# Side-chain substitutions in a nanobody designed against a DUF6762 family protein

The target is a DUF6762 family protein from Clostridiaceae.

Target sequence: MMEETTVILMERNKETGYLEKEINSYTLQENGNLVDGIYLVKENDTEIIHLKLTTDRDVEDSEFDAIYDNYNGEEFGEMITSIEEVDDTYNPTWEVVFPFIENRDIFQNKLQEVLNKHKEILDESEKITAEA

Starting nanobody, numbered sequentially along the chain: QVQLVESGGGSAQPGGSLRLSCAVSGSRDGISSMGWFRQAPGKQRELVARIKTAGLVMNYADSVKGRFTISRDNGWNTVYLQSNSLKPEDSAVYYCNVLRKDARTRISTNYWGQGTQVTVSS

Structure prediction before any mutation:
Amino acid sequence: MMEETTVILMERNKETGYLEKEINSYTLQENGNLVDGIYLVKENDTEIIHLKLTTDRDVEDSEFDAIYDNYNGEEFGEMITSIEEVDDTYNPTWEVVFPFIENRDIFQNKLQEVLNKHKEILDESEKITAEA
Amino acid sequence: QVQLVESGGGSAQPGGSLRLSCAVSGSRDGISSMGWFRQAPGKQRELVARIKTAGLVMNYADSVKGRFTISRDNGWNTVYLQSNSLKPEDSAVYYCNVLRKDARTRISTNYWGQGTQVTVSS
């Protein structure tokens, strides 16, 4: 049975770190359980998305570092601006950054595409980790 | 530790509404999600709705999609379940749940409330 995932995109205040203004909400059709969080930051005239992505299971201590090592974030290509590992998390977690798109349907599709790519990269990383 | 107290259960007619509340107290360190599960007689406990505390990410069971809404206050002291368009198959004991995942120790713990009965007449 498929779970529906709803994310509420909030603007994060750069000075305080608080999520203060609701921008929109989006529904993710698949892989929504991989989303750990999302927010928007305004920088001058640009609106930048920060999306935290994680695993769909609790990883074992023995595989934790290897999953990061085998995760090939280069495969996102031009879908994202940057990706970084998030420190001090229960499961491996990555923060991806990309520009906001005001058109609701286009942005919802972009979110779904980024999620699906993450799933592909993660699955390959877990496969390599299990074979080692 | 975390203590959970549900309220707002009771009887409803088909098509009616109930608002469930869960008061959350105790240590908040490492809480990853809060939510609602339910269990009907002879059935396994099942997820109804969950909200992740790191972001505003909500998951709903297909059976309640479009009818139930999970929410919380700004301080995460109370988690709500607005249950609209109730059906007889929604009858169950509803449990508040908090999931703690401690990144330092890698220990995961579920906390459960005592449950509140929801009964929708057939």
């Amino acid at each position: 049975m498929m779970e529906e995932t709803t994310v509420i995109l909030m603007e994060r205040n750069k000075e305080t770190g608080y999520l203060e203004k609701e921008i929109n909400s989006y529904t993710l059709q698949e892989n929504g359980n991989l989303v750990d969080g999302i927010y928007l930051v305004k920088e001058n005239d640009t609106e930048i998305i920060h999306l935290k992505l994680t695993t769909d299971r609790d990883v074992e201590d023995s595989e934790f570092d290897a999953i990061y090592d085998n995760y090939n974030g280069e495969e996102f290509g031009e879908m994202i601006t940057s990706i970084e590992e998030v420190d001090d998390t229960y499961n491996p977690t990555w923060e991806v950054v990309f520009p906001f798109i005001e058109n609701r349907d286009i942005f919802q599709n972009k979110l779904q595409e980024v999620l699906n790519k993450h799933k592909e990269i993660l699955d390959e990383s877990e496969k390599i980790t299990a074979e080692a | 530790q975390v203590q959970l107290v549900e309220s707002g259960g009771g009887s409803a007619q088909p098509g009616g509404s109930l608002r469930l509340s869960c008061a959350v107290s105790g240590s908040r360190d490492g809480i990853s999600s809060m939510g609602w599960f339910r269990q009907a007689p002879g059935k396994q406990r099942e997820l109804v709705a969950r909200i992740k505390t790191a972001g505003l990410v909500m998951n709903y069971a297909d059976s309640v999609k479009g009818r139930f809404t999970i929410s919380r206050d700004n301080g995460w002291n109370t988690v709500y379940l607005q249950s609209n368009s109730l059906k007889p198959e929604d009858s169950a004991v509803y449990y508040c749940n908090v999931l703690r995942k401690d990144a330092r120790t890698r220990i995961s713990t579920n906390y459960w409330g005592q449950g509140t009965q929801v009964t929708v007449s057939s």

Every structure and every effect on binding described here comes from computation rather than experiment.

## Design 1: V57W and I107T

Our model estimates that V57W and I107T together diminish binding relative to the starting nanobody. That nanobody is the first template, meaning the best design so far, on which each new one is built.

In the template, V57 of the CDR2 loop rests against target V7, while I107 of CDR3 only grazes target Y90. The variant has no reliable placement on the target, so its contacts cannot be read. Tryptophan may be too large for the space beside V7, but the threonine could also contribute.

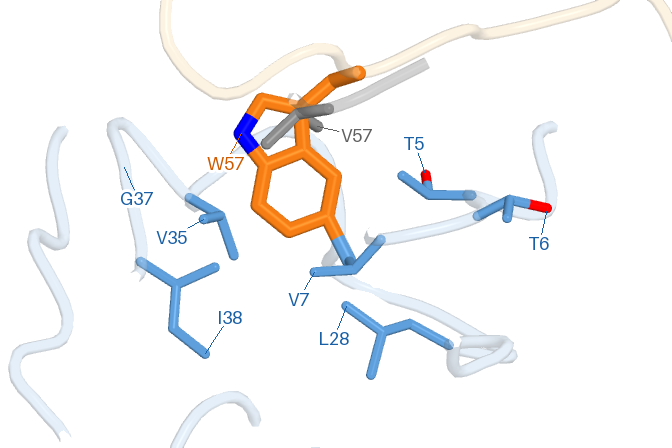
V57W near target T5, V7 and V35, with the old side chain in gray, the new one in orange and target residues in blue. In every panel, a dashed line is a polar contact in that particular model; only those that persist from model to model count as bonds in the text.

## Design 2: R106S and S108Q

With R106S and S108Q, predicted binding weakens sharply. In the template, R106 of CDR3 forms a salt bridge with target D61, hydrogen bonds to the backbone of target V59 and Y90, and packs against target F64 and Y90. Its own backbone also bonds to Y90, and binder S108 lies against the same tyrosine.

The model cannot dock the variant with confidence. Serine has neither the reach nor the charge of arginine, which is a plausible cause, although its effect cannot be separated from that of the larger glutamine at 108.

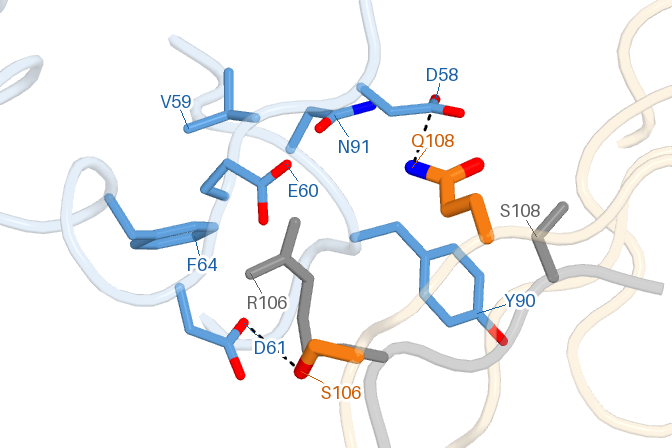
R106S and S108Q near target V59, D61, F64 and Y90.

## Design 3: L56I and K101F

Next to the template, the variant carrying L56I and K101F is predicted to bind worse. L56 of CDR2 makes a backbone hydrogen bond with target I8 and packs against target I8 and M10. K101 of CDR3 pairs with the charge of target D58 and leans on target Y90.

No dependable complex emerges. Phenylalanine cannot form the salt bridge, and isoleucine branches closer to the backbone than leucine, so either substitution could disturb the fit.

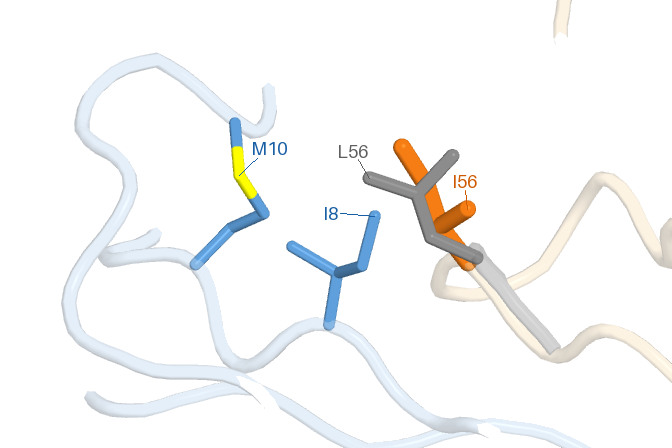
L56I beside target I8 and M10.

## Design 4: V57F and N59R

The model estimates that V57F and N59R greatly diminish binding. In the template, V57 touches target V7 and N59 hydrogen bonds to target T5, both on the same target strand. The variant's position on the target is uncertain. Two much larger side chains may crowd this stretch, though the design does not show which matters more.

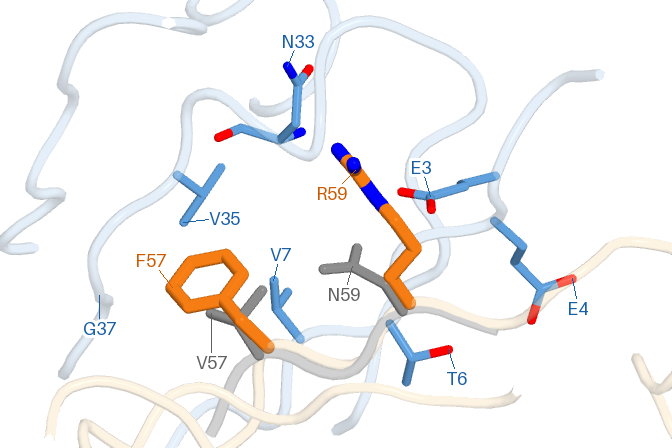
V57F and N59R, laid onto the template's pose, near target E3, E4, V7 and V35.

## Design 5: R50Q and V57F

With R50Q and V57F, computed binding weakens. R50 of CDR2 has no stable contact with the target in the template, whereas V57 packs against target V7. Again the complex is too uncertain to inspect. Every design with an aromatic residue at 57 has now fared worse, which suggests limited room there, but each also carries a second substitution.

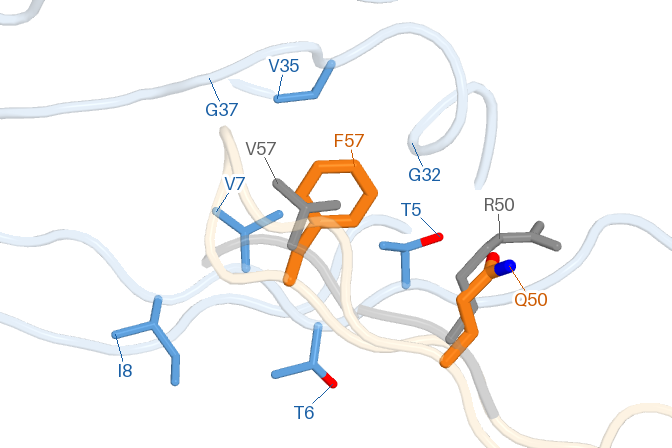
V57F and R50Q near target T5, V7, G32 and V35.

## Design 6: D29F

Compared with the template, the D29F variant is predicted to bind better, and it becomes the new template. Position 29 lies in CDR1, and neither the aspartate nor the phenylalanine makes a steady contact with the target. The only difference at the interface is that binder R106 stops packing against target Y90, so the contacts do not explain the gain. An indirect effect on the loop, or the removal of a negative charge near an acidic target, is conceivable.

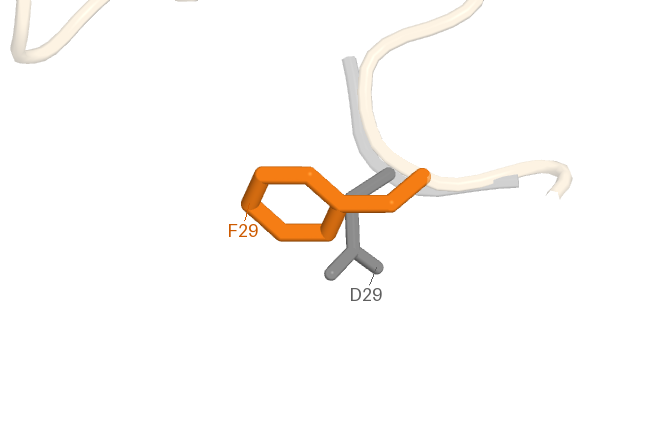
D29F, with no target residue close enough to be drawn.

## Design 7: M58A and R100K

Our model estimates that M58A and R100K reduce binding substantially. M58 of CDR2 hydrogen bonds through its backbone to target T6, and its side chain covers target T6 and I8. R100 of CDR3 has no consistent partner on the target.

The variant yields no trustworthy pose. Alanine is probably too short to cover the strand as methionine does, but an indirect cost from R100K remains possible.

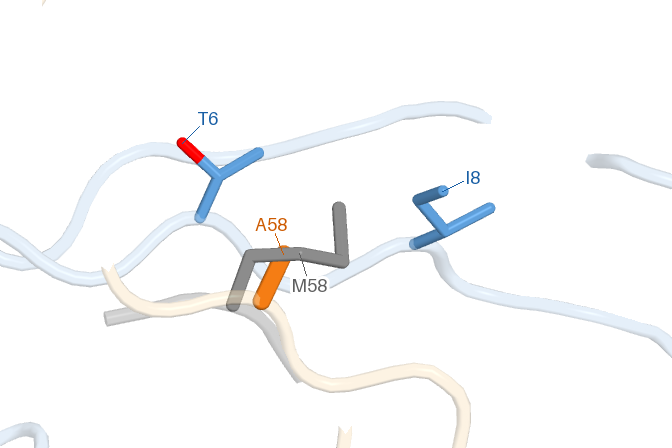
M58A beside target T6 and I8.

## Design 8: R106Y

With R106Y, predicted binding falls steeply. The template's arginine bridges to target D61, bonds to the backbone of target V59 and Y90, and lies against target F64. With tyrosine there, the model finds no convincing way to seat the nanobody.

Because this substitution stands alone, the loss belongs to position 106. Tyrosine offers a ring and a hydroxyl, but the site appears to need a positive group that can donate several hydrogen bonds at once.

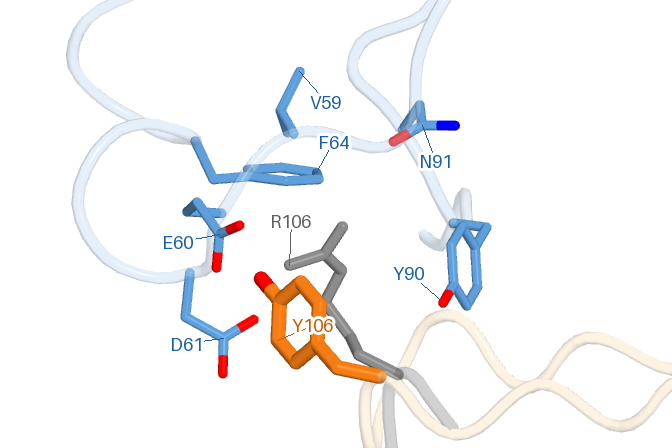
R106Y, laid onto the template's pose, near target V59, D61, F64 and Y90.

## Design 9: R28I and L99V

Next to the template, the variant with R28I and L99V is expected to bind better. Both substitutions are carried forward, joining D29F. Neither position 28 in CDR1 nor position 99 in CDR3 holds a steady contact with the target, before or after. The interface therefore offers no explanation, and the benefit cannot be assigned to one substitution.

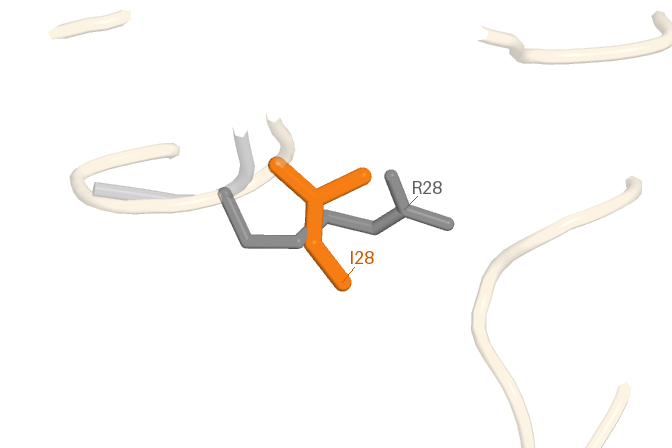
R28I, with no target residue near enough to be shown.

## Design 10: L56I and K101Y

The model estimates that L56I and K101Y markedly diminish binding. They replace the leucine that packs on target I8 and M10 and the lysine that reaches target D58 and Y90. The resulting complex is poorly defined.

Tyrosine, like phenylalanine in design 3, cannot supply a positive charge to D58. Both designs also contain L56I, however, so the lost salt bridge is only one candidate cause.

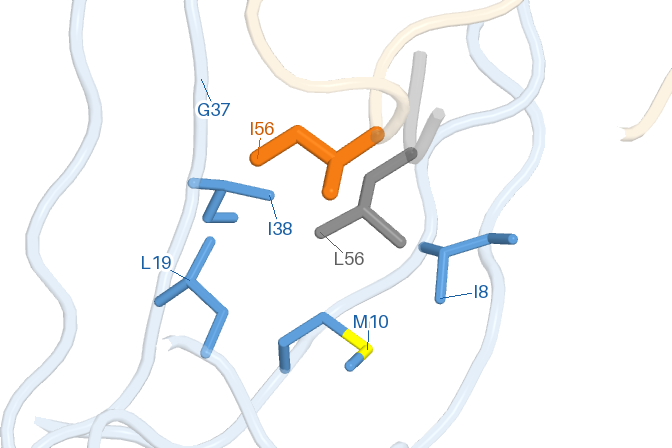
L56I near target I8, M10 and L19.

## Design 11: L56H and S108N

With L56H and S108N, computed binding weakens greatly. In the template, L56 sits on the nonpolar side chains of target I8 and M10, and the small S108 fits against target Y90. The variant cannot be placed reliably. A polar imidazole may suit the first surface poorly, and asparagine may be too bulky for the second.

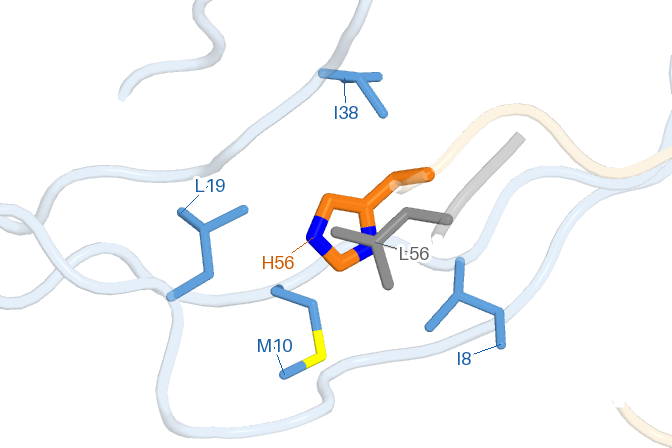
L56H near target I8, M10 and L19.

## Design 12: R106L

Relative to the template, the R106L variant is predicted to bind far worse. In this template, R106 packs against both target F64 and Y90, alongside its salt bridge to target D61 and its hydrogen bonds to the target backbone. The variant has no credible pose.

Leucine could in principle pack against aromatic rings, but its side chain makes no polar interactions. Together with R106Y, this suggests that packing alone cannot hold the site.

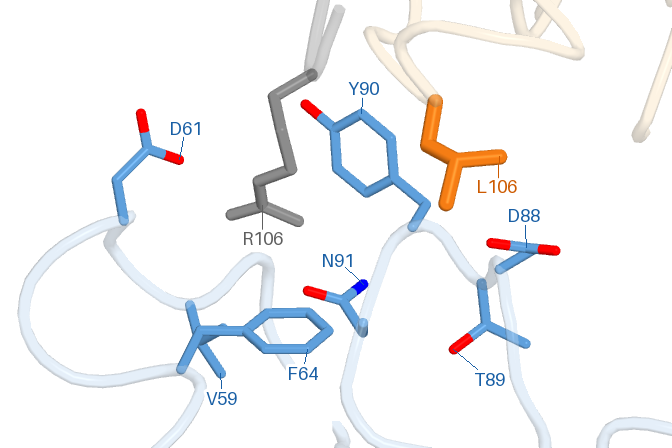
R106L, laid onto the template's pose, near target D61, F64 and Y90.

## Design 13: L56W and I107W

Our model estimates that L56W and I107W strongly diminish binding. W56 retains the leucine's backbone bond to target I8 and its packing on target I8 and M10. W107, like the isoleucine before it, only brushes target Y90. Elsewhere, framework residue D62 of the binder loses its packing against target M2.

These small differences do not account for so large a drop. They do show that the added bulk finds no new partners.

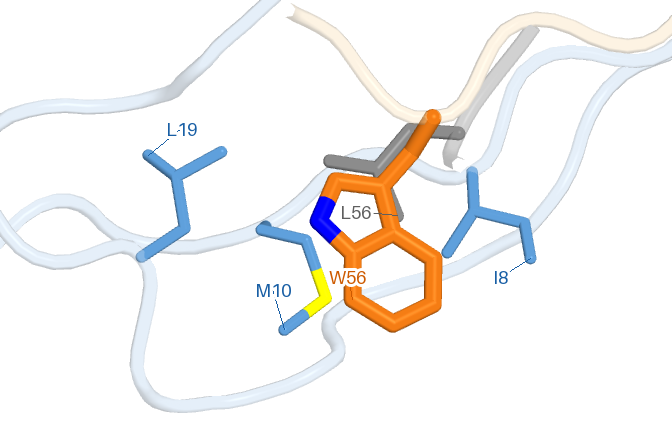
L56W near target I8, M10 and L19.

## Design 14: V57I and T109Y

With V57I and T109Y, predicted binding improves, and this design becomes the template. Valine at 57 packs only against target V7, whereas isoleucine also reaches target V35 and D36. Position 109 in CDR3 makes no steady target contact as either threonine or tyrosine.

Isoleucine keeps the branched shape of valine and adds one carbon, which may fill a space too small for the aromatic rings tried earlier. The new contacts make V57I the likelier contributor, but no design separates it from T109Y.

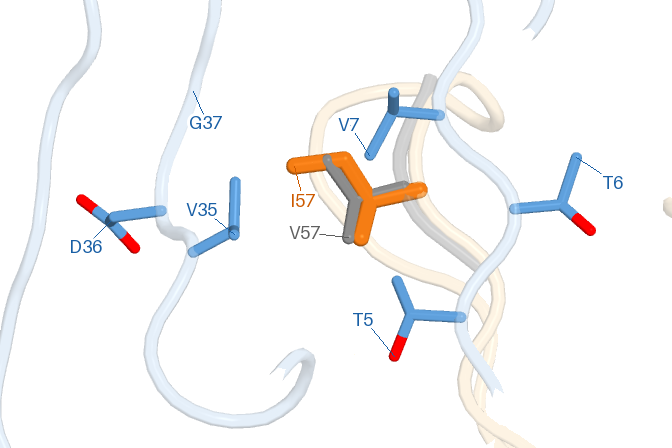
V57I near target V7, V35 and D36.

## Design 15: L56M and R106V

Next to the template, the variant with L56M and R106V is expected to bind much worse, and its docking is uncertain. Methionine might preserve the nonpolar contact of L56 with target I8 and M10. Valine cannot reproduce the salt bridge from R106 to target D61 or its side-chain hydrogen bonds. The single substitutions at 106 make R106V the stronger suspect, without clearing L56M.

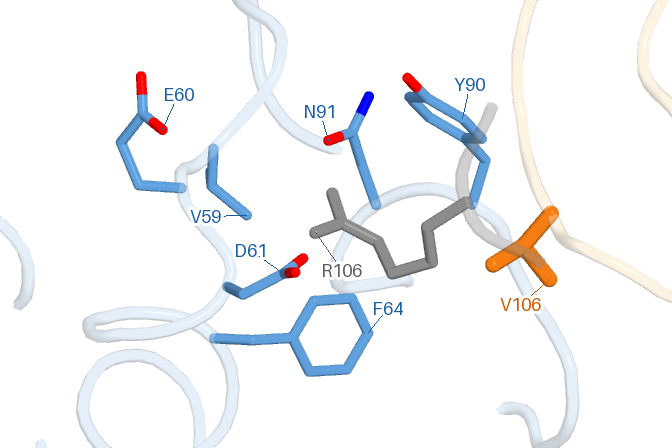
R106V, laid onto the template's pose, near target V59, D61, F64 and Y90.

## Design 16: M58A

The model estimates that M58A diminishes binding. Alanine keeps the backbone hydrogen bond to target T6 but gives up the methionine's packing on target T6 and I8. Binder D62 also loses a backbone hydrogen bond to target M2.

Tested alone, the substitution indicates that the side chain at 58 adds something beyond backbone pairing. The decline is smaller than in design 7, which used a different template and included R100K.

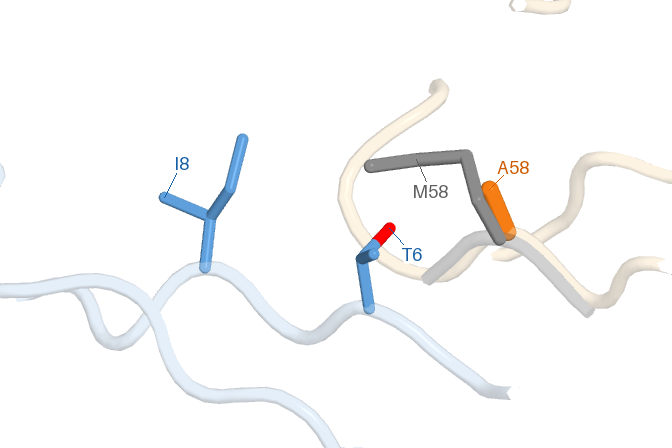
M58A next to target T6 and I8.

## Design 17: M58N and N59T

With M58N and N59T, computed binding weakens. N58 keeps the backbone bond to target T6 but, like alanine, no longer packs on target T6 and I8. T59 preserves the hydrogen bond to target T5 and adds contact with target E3. In the binder framework, L47 gains packing on target E3, and K65 gains a salt bridge with target E4.

The design falls behind despite these additions. In light of M58A, the lost methionine packing is the most plausible reason.

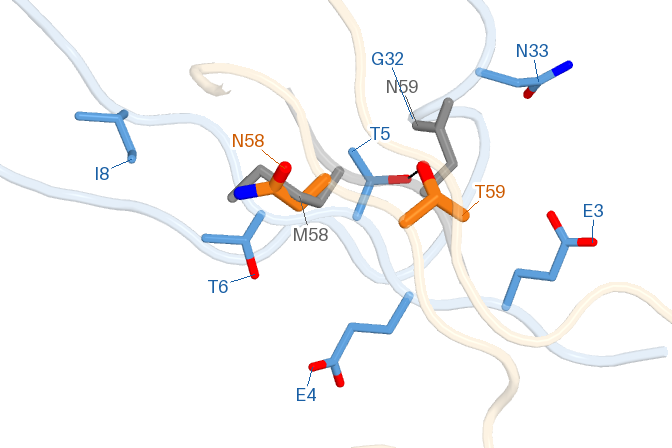
M58N and N59T near target E3, T5, T6 and I8.

## Design 18: K101I and R106K

Compared with the template, the variant with K101I and R106K is predicted to bind far worse, and no reliable complex is obtained. Isoleucine at 101 removes the charge that pairs with target D58. Lysine at 106 keeps a positive charge for target D61, but lacks the broad guanidinium group with which arginine can also engage the backbone of target V59 and Y90. Either loss could matter, so whether lysine alone would serve at 106 remains open.

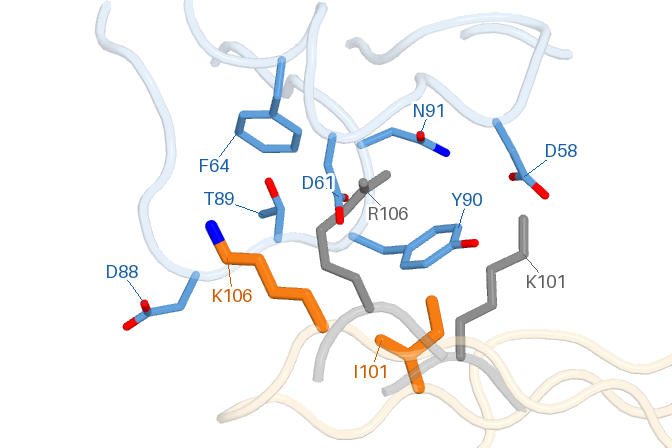
K101I and R106K near target D58, D61, F64 and Y90.

## The final design

Design 14 is the best overall, carrying R28I, D29F, V57I, L99V and T109Y. It is predicted to bind far better than the starting nanobody, and its modelled interface is of moderate confidence.

Final sequence: QVQLVESGGGSAQPGGSLRLSCAVSGSIFGISSMGWFRQAPGKQRELVARIKTAGLIMNYADSVKGRFTISRDNGWNTVYLQSNSLKPEDSAVYYCNVVRKDARTRISYNYWGQGTQVTVSS

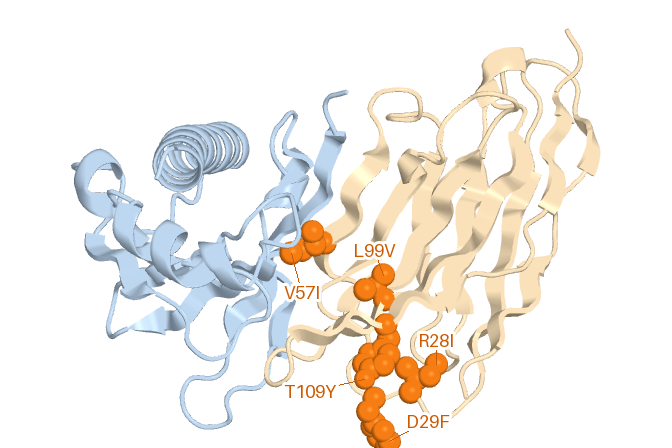
The whole final complex, with the target in pale blue, the binder in pale orange and the side chains that differ from the start as orange spheres.

## What the target wants from a binder

The predictions favor a binder that holds two regions. The first is the target's N-terminal strand, where binder L56, M58 and Y60 pair their backbones with target I8, T6 and E4. Here the favored side chains are nonpolar and moderate in size: leucine at 56 on target I8 and M10, isoleucine at 57 on target V7, V35 and D36, and methionine at 58 on target T6 and I8. Binder N59 hydrogen bonds to target T5, as threonine also can, while binder K52 and T53 bond to the backbone of target V35 and D36.

The second region is the acidic and aromatic patch formed by target D58, D61, F64 and Y90. The predictions favor arginine at binder position 106, where charge, hydrogen bonding and packing come together. They also favor keeping lysine at 101 and a small serine at 108, although these positions were changed only in pairs.

The clearest things to avoid are an uncharged residue at 106 and the loss of side-chain packing at 58. Aromatic residues at 56, 57 and 101 also appear only in designs with weaker predicted binding, always alongside another substitution. Positions away from the interface deserve attention too, since four of the five retained substitutions make no steady contact with the target.